Researcher: The starting design is an antibody Fv against integration host factor subunit alpha. How does it sit on the target?

Target: MALTKAEMSEYLFDKLGLSKRDAKELVELFFEEIRRALENGEQVKLSGFGNFDLRDKNQRPGRNPKTGEDIPITARRVVTFRPGQKLKSRVENASPKDE

Starting design: VH: QVQLVQSGAEVKKPGSSVKVSCKASGGTISDLVISWVRQAPGQGLEWMGWIVPFLGRTNYAQKFQGRVIITADESSNTAYMELNSLKSEDTAVYYCAKLSRPYDPSGRESSRNVLDIWGQGTMVTVSS VL: DIVLTQTPLSLPVSLGDQASISCRSSQSLLDSDGDTLLHWYLQKPGQSPKLLIYKVSNRFSGVPDRFSGSGSGTDFTLKISRVEAEDLGVYFCSQNTQLFPTTFGAGTKLELK

In silico complex, binder last:
């Protein structure tokens, strides 16, 4: 089972006493601000959790595997997430179910 | 029930900064949404901004963007509002207020939180 | 931002009078969920504001039934059926149709003649 934004909103309603409307809107705004920062080329740093970084992948030589013809690989921007040490430690110290 | 107690009155010179505190009791500051609202003498209420500590978020009214910093400190259970580059028109009472779901004994719930618990206010006077 | 215009700015009364305070918004306060997010606060002399009415007509806990709110769209009214001494102070309408900002009217001072 995966954690969803709806479940995050239910936590804010149940545990913190926020209205359902405000809880949902706060969760959406949090992710929207992350989205907007990344669209604008800004790094997102979440203390105690991790960083969202942007990496530009440059155009570079490639090869058509069928023809052997050289073709360039298009430059693009990608988003990466790097977990912080607190997050890594908590995950590593948890009891794994399938490992 | 949550209570909010603010720091005492301050007199400041133009160009300086002020940092007003808002200490919570009966609840944990990181679980509260705290707004700051000011009132110039004889004037109405003006929302300045808020902090949502459990999401690490602040949002400010456009008028105050760049001059106001709202923070919260879990160890002291206190929220702070700092206003920089003070001018005489910043003379006002500054309130912190908690966003809450309105209590309704009939069982009807508000669809949105309101400001229902306010601090006592902090007078900030800016004069030369 | 949504502008709230209150009238009158000062309302002299005698105890026992009916009082009526108007608030007009620059745009509809009806939200996407069908709620109208117009609220009323009272600030008594020397005190912080206190919530009276939320969502147009709902009295907050402990608010006497002599207070009533009405209105829709952009026009709203707060009525006090019989003014008592503890009702004196400044009344503010407020809206939070979006998550932020909250905006307020300029206030109506209810005072003795």
């Amino acid at each position: 089972m995966a954690l969803t934004k709806a479940e995050m909103s239910e936590y804010l309603f149940d545990k913190l006493g926020l209205s359902k409307r405000d809880a949902k809107e706060l969760v959406e705004l949090f992710f929207e601000e992350i989205r907007r920062a990344l669209e604008n080329g800004e790094q997102v740093k979440l203390s105690g959790f991790g960083n969202f970084d942007l990496r530009d992948k440059n155009q570079r030589p490639g090869r058509n595997p069928k023809t052997g013809e050289d073709i360039p690989i298009t430059a693009r921007r990608v988003v990466t997430f790097r977990p912080g040490q607190k997050l890594k430690s908590r995950v590593e110290n948890a009891s794994p179910k399938d490992e | 029930q949550v209570q909010l107690v603010q720091s005492g009155a301050e007199v400041k010179k133009p160009g300086s900064s002020v940092k007003v505190s808002c200490k919570a009791s009966g609840g944990t500051i990181s679980d509260l949404v705290i707004s700051w609202v000011r009132q110039a003498p004889g004037q109405g209420l003006e929302w300045m901004g808020w902090i949502v500590p459990f999401l690490g978020r602040t949002n400010y009214a456009q008028k105050f963007q760049g001059r106001v910093i709202i923070t919260a400190d879990e160890s002291s259970n206190t929220a702070y509002m700092e206003l920089n580059s003070l001018k005489s028109e910043d003379t006002a009472v500054y309130y912190c207020a908690k966003l809450s779901r309105p209590y309704d004994p009939s069982g009807r719930e508000s669809s949105r939180n309101v400001l229902d618990i306010w601090g006592q206010g902090t007078m900030v006077t800016v004069s030369s | 931002d949504i502008v709230l215009t209150q009238t009158p700015l000062s309302l002299p009364v005698s105890l026992g009078d009916q009082a009526s305070i108007s608030c007009r918004s620059s745009q509809s306060l009806l939200d996407s969920d069908g709620d109208t997010l117009l609220h009323w606060y009272l600030q008594k002399p020397g005190q912080s504001p206190k919530l009276l009415i939320y969502k147009v007509s709902n009295r907050f806990s402990g608010v006497p039934d002599r207070f009533s709110g009405s209105g829709s769209g952009t026009d709203f009214t707060l009525k006090i059926s019989r003014v008592e001494a503890e009702d004196l102070g400044v009344y503010f309408c407020s809206q939070n149709t979006q998550l932020f900002p909250t905006t307020f009217g300029a206030g109506t001072k209810l005072e003795l003649k």

Modeller: It has no reliable placement, so no contacts can be assigned. All structures and binding outcomes here are computed, not measured. Numbering runs sequentially along each chain, with no antibody numbering scheme. The best design so far, at present the start, is the baseline.

Researcher: What comes of heavy F54D and L55F in CDR-H2, with heavy R101Q in CDR-H3?

Modeller: A predicted loss. The mutant is as uncertainly placed as the baseline, so contacts offer no explanation.

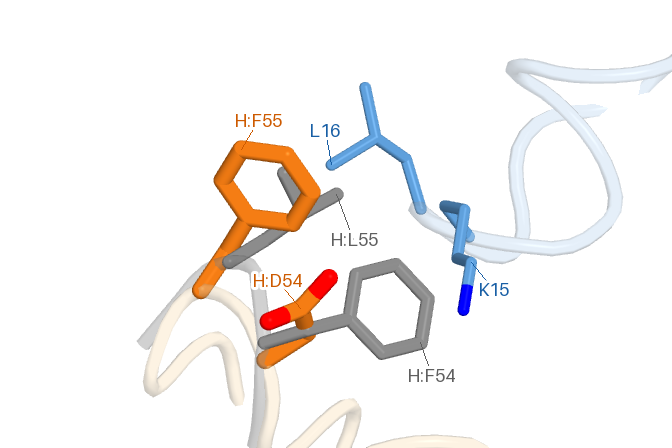
Heavy F54D and L55F near target K15 and L16, with the old binder laid onto the new pose; old side chains are gray, new ones orange and target residues blue. Here and below, any dashes link polar atoms that lie close in one sampled model; a bond that most other predictions lack is treated as absent in the text.

Researcher: And heavy S111N, in CDR-H3?

Modeller: That is also a predicted loss. With serine or asparagine, the binder's position stays unresolved.

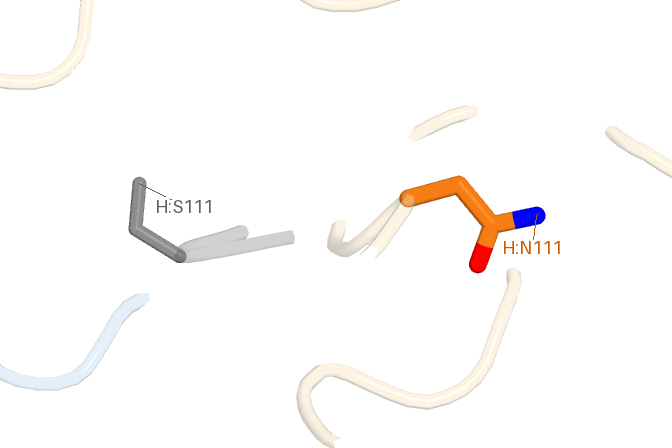
Heavy S111N, with the old binder laid onto the new pose and no target residue near enough to draw.

Researcher: Suppose heavy R101T and S111K come with light L99A, in CDR-L3.

Modeller: Predicted binding falls. There is still no dependable pose from which to assign a cause.

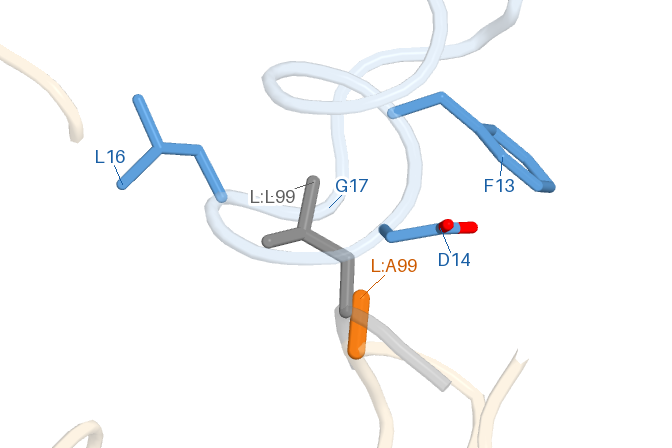
Light L99A near target F13, D14, L16 and G17, with the old binder laid onto the new pose.

Researcher: What about heavy R57L, in CDR-H2?

Modeller: The arginine has no assignable partners, and replacing it brings a large predicted gain. The binder now settles into a defined pose, with heavy L57 against F30 and E33 on a target helix. Leucine probably suits that helix's nonpolar face better than a charged arginine does. This mutant becomes the baseline.

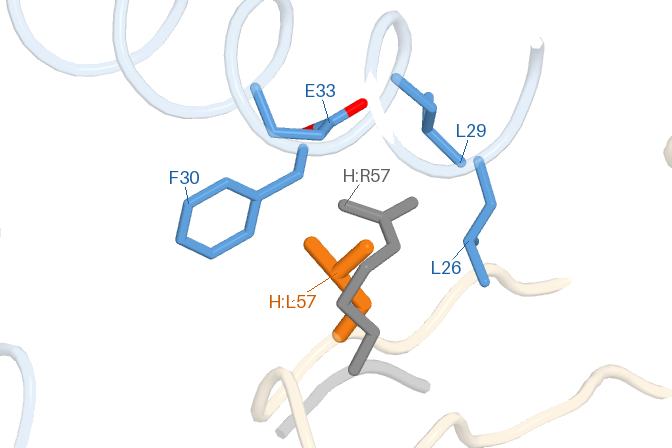
Heavy R57L with target L26, L29, F30 and E33.

Researcher: What does heavy F54Y do from there?

Modeller: The phenylalanine rests on target Y11, L12 and K15. Predicted binding is essentially unchanged, so the baseline stays. Tyrosine contacts target L12, K15 and L16, and its hydroxyl seems to be tolerated without adding anything.

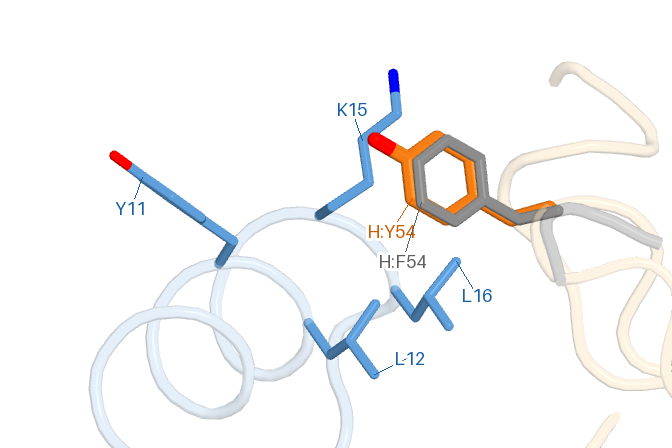
Heavy F54Y with target Y11, L12, K15 and L16.

Researcher: And heavy L55F by itself?

Modeller: The leucine lies against target L26, and the swap gives a predicted loss. The ring reaches target L12 and F30 as well as L26, but heavy F54 leaves target K15, and heavy N113 loses its hydrogen bond to the target G17 backbone. The added bulk may displace neighbouring contacts.

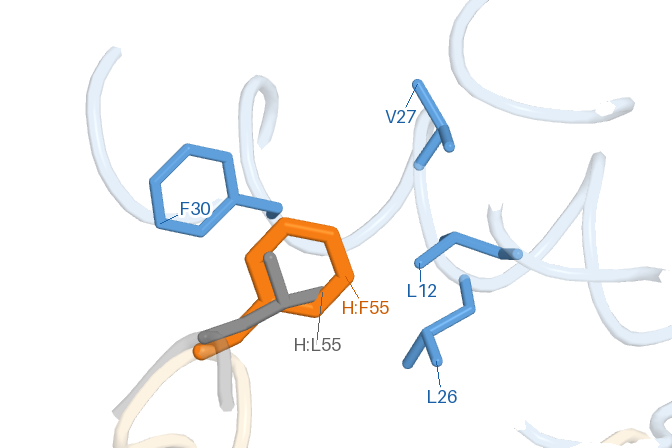
Heavy L55F with target L12, L26, V27 and F30.

Researcher: How does heavy R108K fare, in CDR-H3?

Modeller: The arginine has no lasting contact with the target, and the prediction holds about level. Lysine keeps the charge and likewise finds no partner. Heavy L57 slips off target E33, apparently at little cost. The baseline stands.

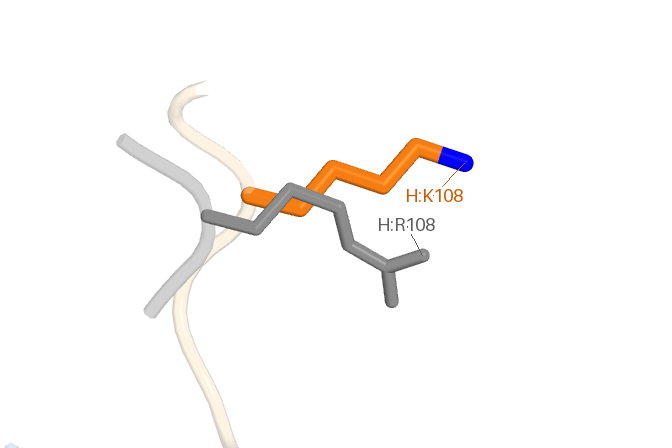
Heavy R108K, with no target residue near enough to draw.

Researcher: Take heavy V52L, L55F and N113T together.

Modeller: Heavy V52 and L55 both touch target L26. Heavy N113 hydrogen-bonds with target G17, S19 and D22 and lies against L18. The combination is a predicted loss. Heavy L52 keeps its partner, heavy F55 shifts to target M8, L12, V27 and F30, and heavy T113 retains most of the asparagine's partners but not G17. Despite new contacts elsewhere, heavy D31 loses its salt bridge to target K15. Heavy L55F is unfavorable alone and may account for this, though the others cannot be cleared.

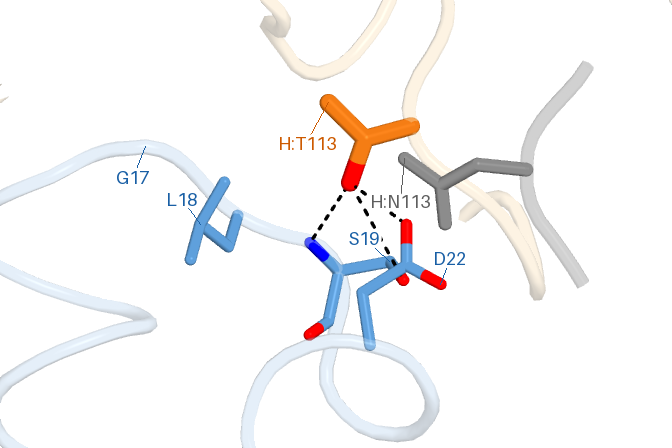
Heavy N113T with target G17, L18, S19 and D22.

Researcher: What happens with heavy L57T, heavy R101P and light N96S?

Modeller: Heavy L57 touches target F30 and E33. Heavy R101 lies along target F13, G17, L18 and S19, hydrogen-bonding to the L18 backbone, while light N96 has no regular partner. The predicted loss is large, and the pose becomes uncertain again. Threonine is shorter and more polar than leucine, and proline lacks arginine's reach and hydrogen-bond donors. Either could matter, but their effects are not separated.

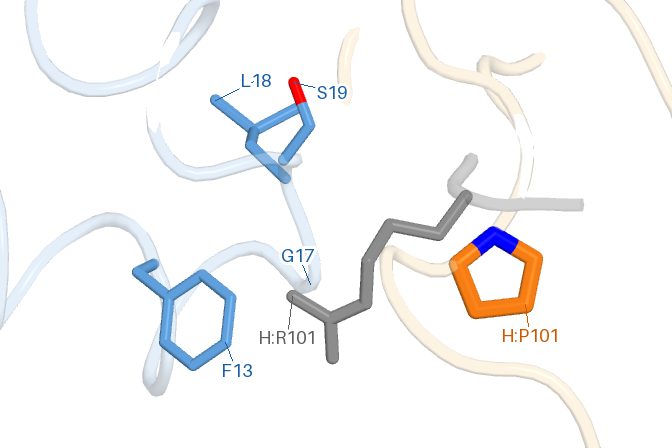
Heavy R101P near target F13, G17, L18 and S19, with the mutant laid onto the earlier design's pose.

Researcher: And heavy E109S, in CDR-H3?

Modeller: The glutamate only grazes target F13 and K20. There is no real predicted change, and the baseline remains. Serine makes a backbone-to-backbone hydrogen bond with target K20, while heavy N113 loses its bond to target G17. The two may offset each other.

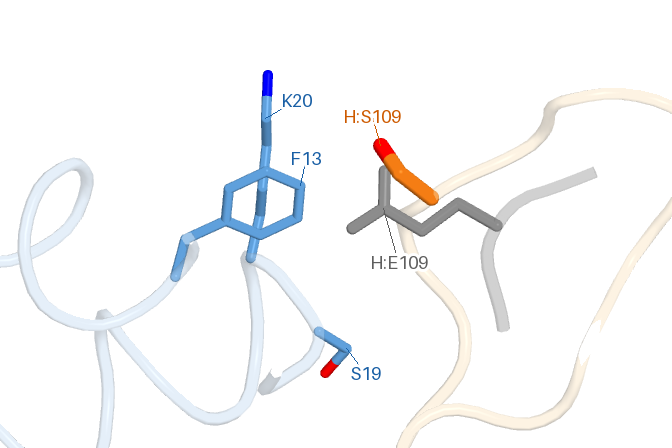
Heavy E109S with target F13, S19 and K20.

Researcher: What if the mutation is heavy L57A?

Modeller: That trims the side chain resting on target F30 and E33, and a predicted loss follows. Alanine keeps no steady contact, although heavy L55 picks up target L12. This suggests that leucine does more than remove the original charge: its nonpolar reach matters too.

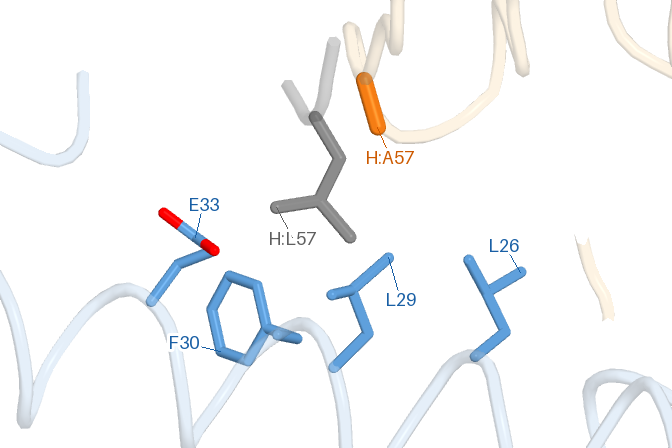
Heavy L57A with target L26, L29, F30 and E33.

Researcher: Consider heavy L32V, in CDR-H1, with heavy L57M and R108K.

Modeller: Heavy L32 just brushes target L16, heavy L57 meets target F30 and E33, and heavy R108 is unengaged. Together they yield a predicted gain, and all three enter the baseline. Heavy M57 lies across target L26, L29 and F30, and heavy N59 gains a hydrogen bond to target E33. Heavy V32 and K108 remain peripheral. Flexible methionine plausibly fits the hydrophobic patch better, but no mutant isolates it.

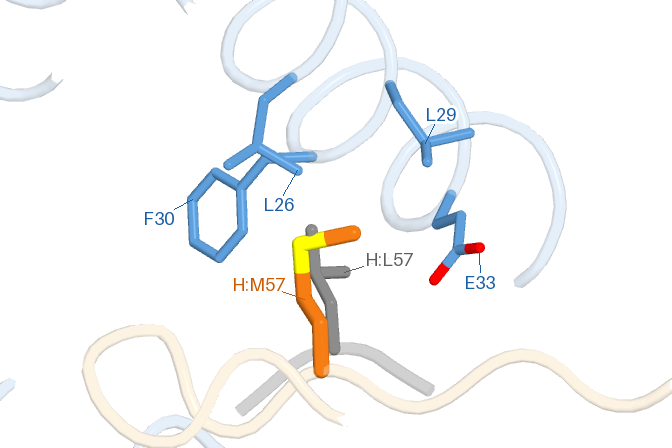
Heavy L57M with target L26, L29, F30 and E33.

Researcher: What about heavy P102L, in CDR-H3?

Modeller: The proline makes no consistent target contact. Replacing it gives a predicted gain, and this mutant is the new baseline. Leucine makes no steady contact either, but heavy E109 now touches target S19 and hydrogen-bonds to the K20 backbone, while heavy R112 and N113 lose packing on target D22. The effect looks indirect, perhaps because removing proline's backbone constraint lets the loop resettle.

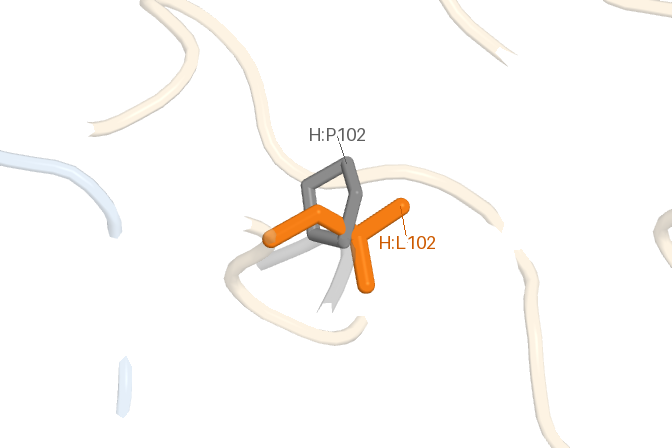
Heavy P102L, with no target residue near enough to draw.

Researcher: How does heavy D31F, in CDR-H1, compare?

Modeller: The aspartate forms a salt bridge with target K15. Here the prediction is a large loss. Phenylalanine leans on target K15 and L16 but cannot pair with the charge. Heavy F54 also loses target K15, heavy N59 its bond to target E33, and heavy R101 its packing on target L18. The salt bridge may help align both loops and neighbours, or the ring may simply crowd them.

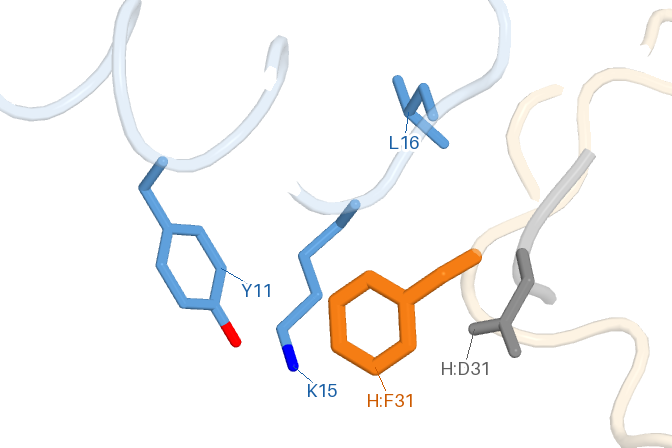
Heavy D31F with target Y11, K15 and L16.

Researcher: And heavy L55P with light D31H and light F100Y?

Modeller: Heavy L55 touches target L26, light D31 in CDR-L1 forms a salt bridge with target R21, and light F100 in CDR-L3 covers target L29. A large predicted loss results. Heavy P55 moves to target F30, light H31 touches R21 without the salt bridge, and light Y100 stays on L29. Some contacts appear elsewhere, but heavy M57 leaves target L26. Poorer coverage of L26 and the missing charge pair are both plausible causes.

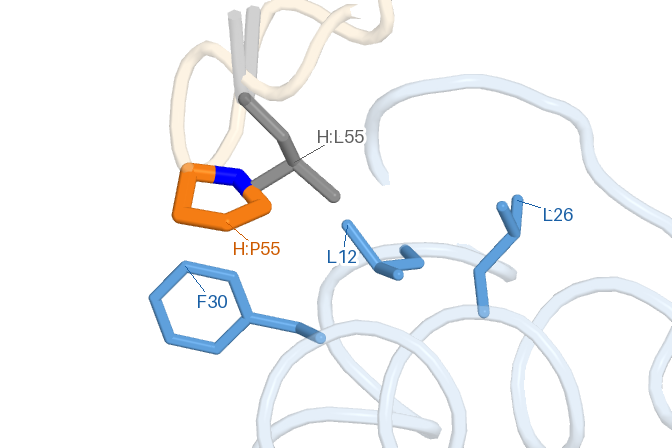
Heavy L55P with target L12, L26 and F30.

Researcher: What do heavy E109K, S110R and S111R do together?

Modeller: Heavy E109 engages target S19 and K20, heavy S110 skims S19, and the heavy S111 backbone hydrogen-bonds to S19. Predicted binding drops sharply. Heavy K109 and R110 find no stable partners, and heavy R111 turns to target F13 and a salt bridge with D14. Heavy R101 loses packing on target L18 and S19. So much added positive charge near target K20 and R21 may drive the loop out of place.

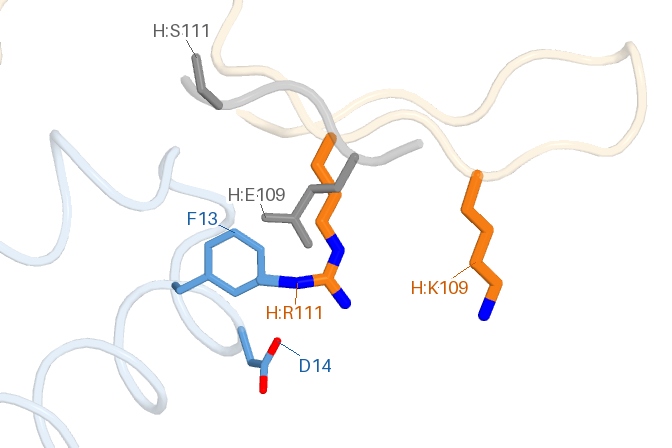
Heavy S111R and E109K near target F13 and D14, with the old binder laid onto the new pose.

Researcher: What about heavy F54L?

Modeller: In this baseline the ring spans target Y11, L12, K15 and L16. The mutant is predicted to bind about as well and is not carried forward. Leucine keeps K15 and L16, and heavy D31 adds packing on K15. Taken with the tyrosine result, this suggests a sizeable hydrophobic side chain is enough, aromatic or not.

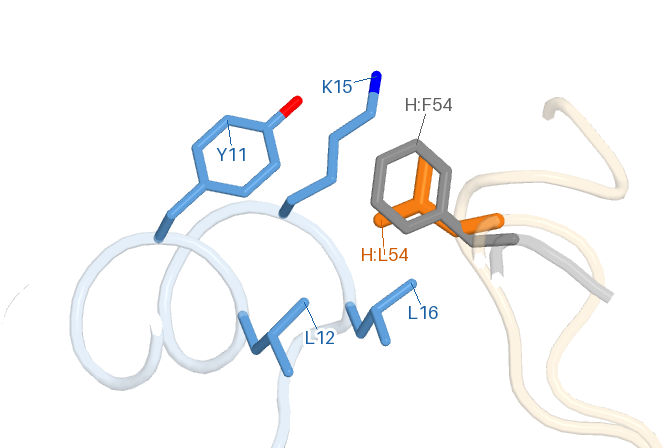
Heavy F54L with target Y11, L12, K15 and L16.

Researcher: And heavy V52E?

Modeller: The valine sits against target L26. Glutamate brings a large predicted loss and leaves the binder without a reliable pose. The likely reason is the cost of burying a charge against a leucine.

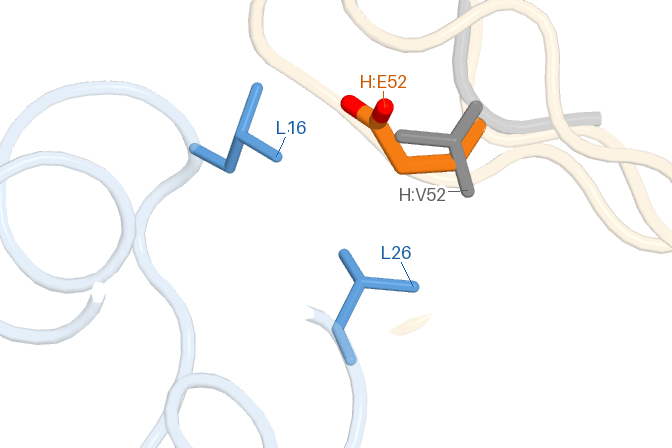
Heavy V52E near target L16 and L26, with the mutant laid onto the earlier design's pose.

Researcher: Which design is best overall?

Modeller: The one carrying heavy L32V, R57M, P102L and R108K. It shows a large predicted gain over the start and a confidently modelled interface.

Final design: VH: QVQLVQSGAEVKKPGSSVKVSCKASGGTISDVVISWVRQAPGQGLEWMGWIVPFLGMTNYAQKFQGRVIITADESSNTAYMELNSLKSEDTAVYYCAKLSRLYDPSGKESSRNVLDIWGQGTMVTVSS VL: DIVLTQTPLSLPVSLGDQASISCRSSQSLLDSDGDTLLHWYLQKPGQSPKLLIYKVSNRFSGVPDRFSGSGSGTDFTLKISRVEAEDLGVYFCSQNTQLFPTTFGAGTKLELK

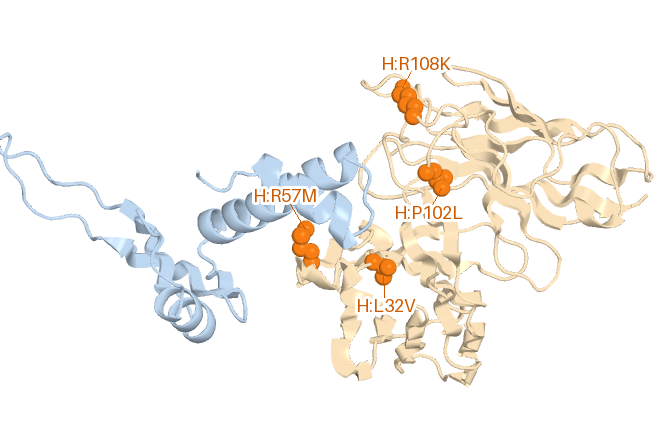
The final complex, with the target pale blue, the binder pale orange and side chains that differ from the start as orange spheres.

Researcher: So what does this target want from a binder?

Modeller: The predictions favor nonpolar cover for target L26, L29 and F30, supplied by heavy W50, V52, L55 and M57 and light L99 and F100. Heavy 57 does best with a long hydrophobic side chain, heavy 52 with valine and heavy 55 with leucine. Heavy 54, beside target K15 and L16, accepts phenylalanine, tyrosine or leucine.

Around that core, the modelled interface pairs charges: heavy D31 with target K15, light D31 and D33 with target R21, and heavy R112 with target D22 and E25. Heavy N59 hydrogen-bonds to target E33. Heavy R101, E109, S111 and N113 hold the target loop from G17 to S19 and its flanks, with leucine favored over proline at heavy 102. Several of these residues are never varied alone, so their roles rest on the modelled contacts.

The predictions argue against charge at heavy 52 or 57, alanine at heavy 57, phenylalanine at heavy 55, trading away the acids that meet target K15 and R21, and clustering positive charges at heavy 109 to 111.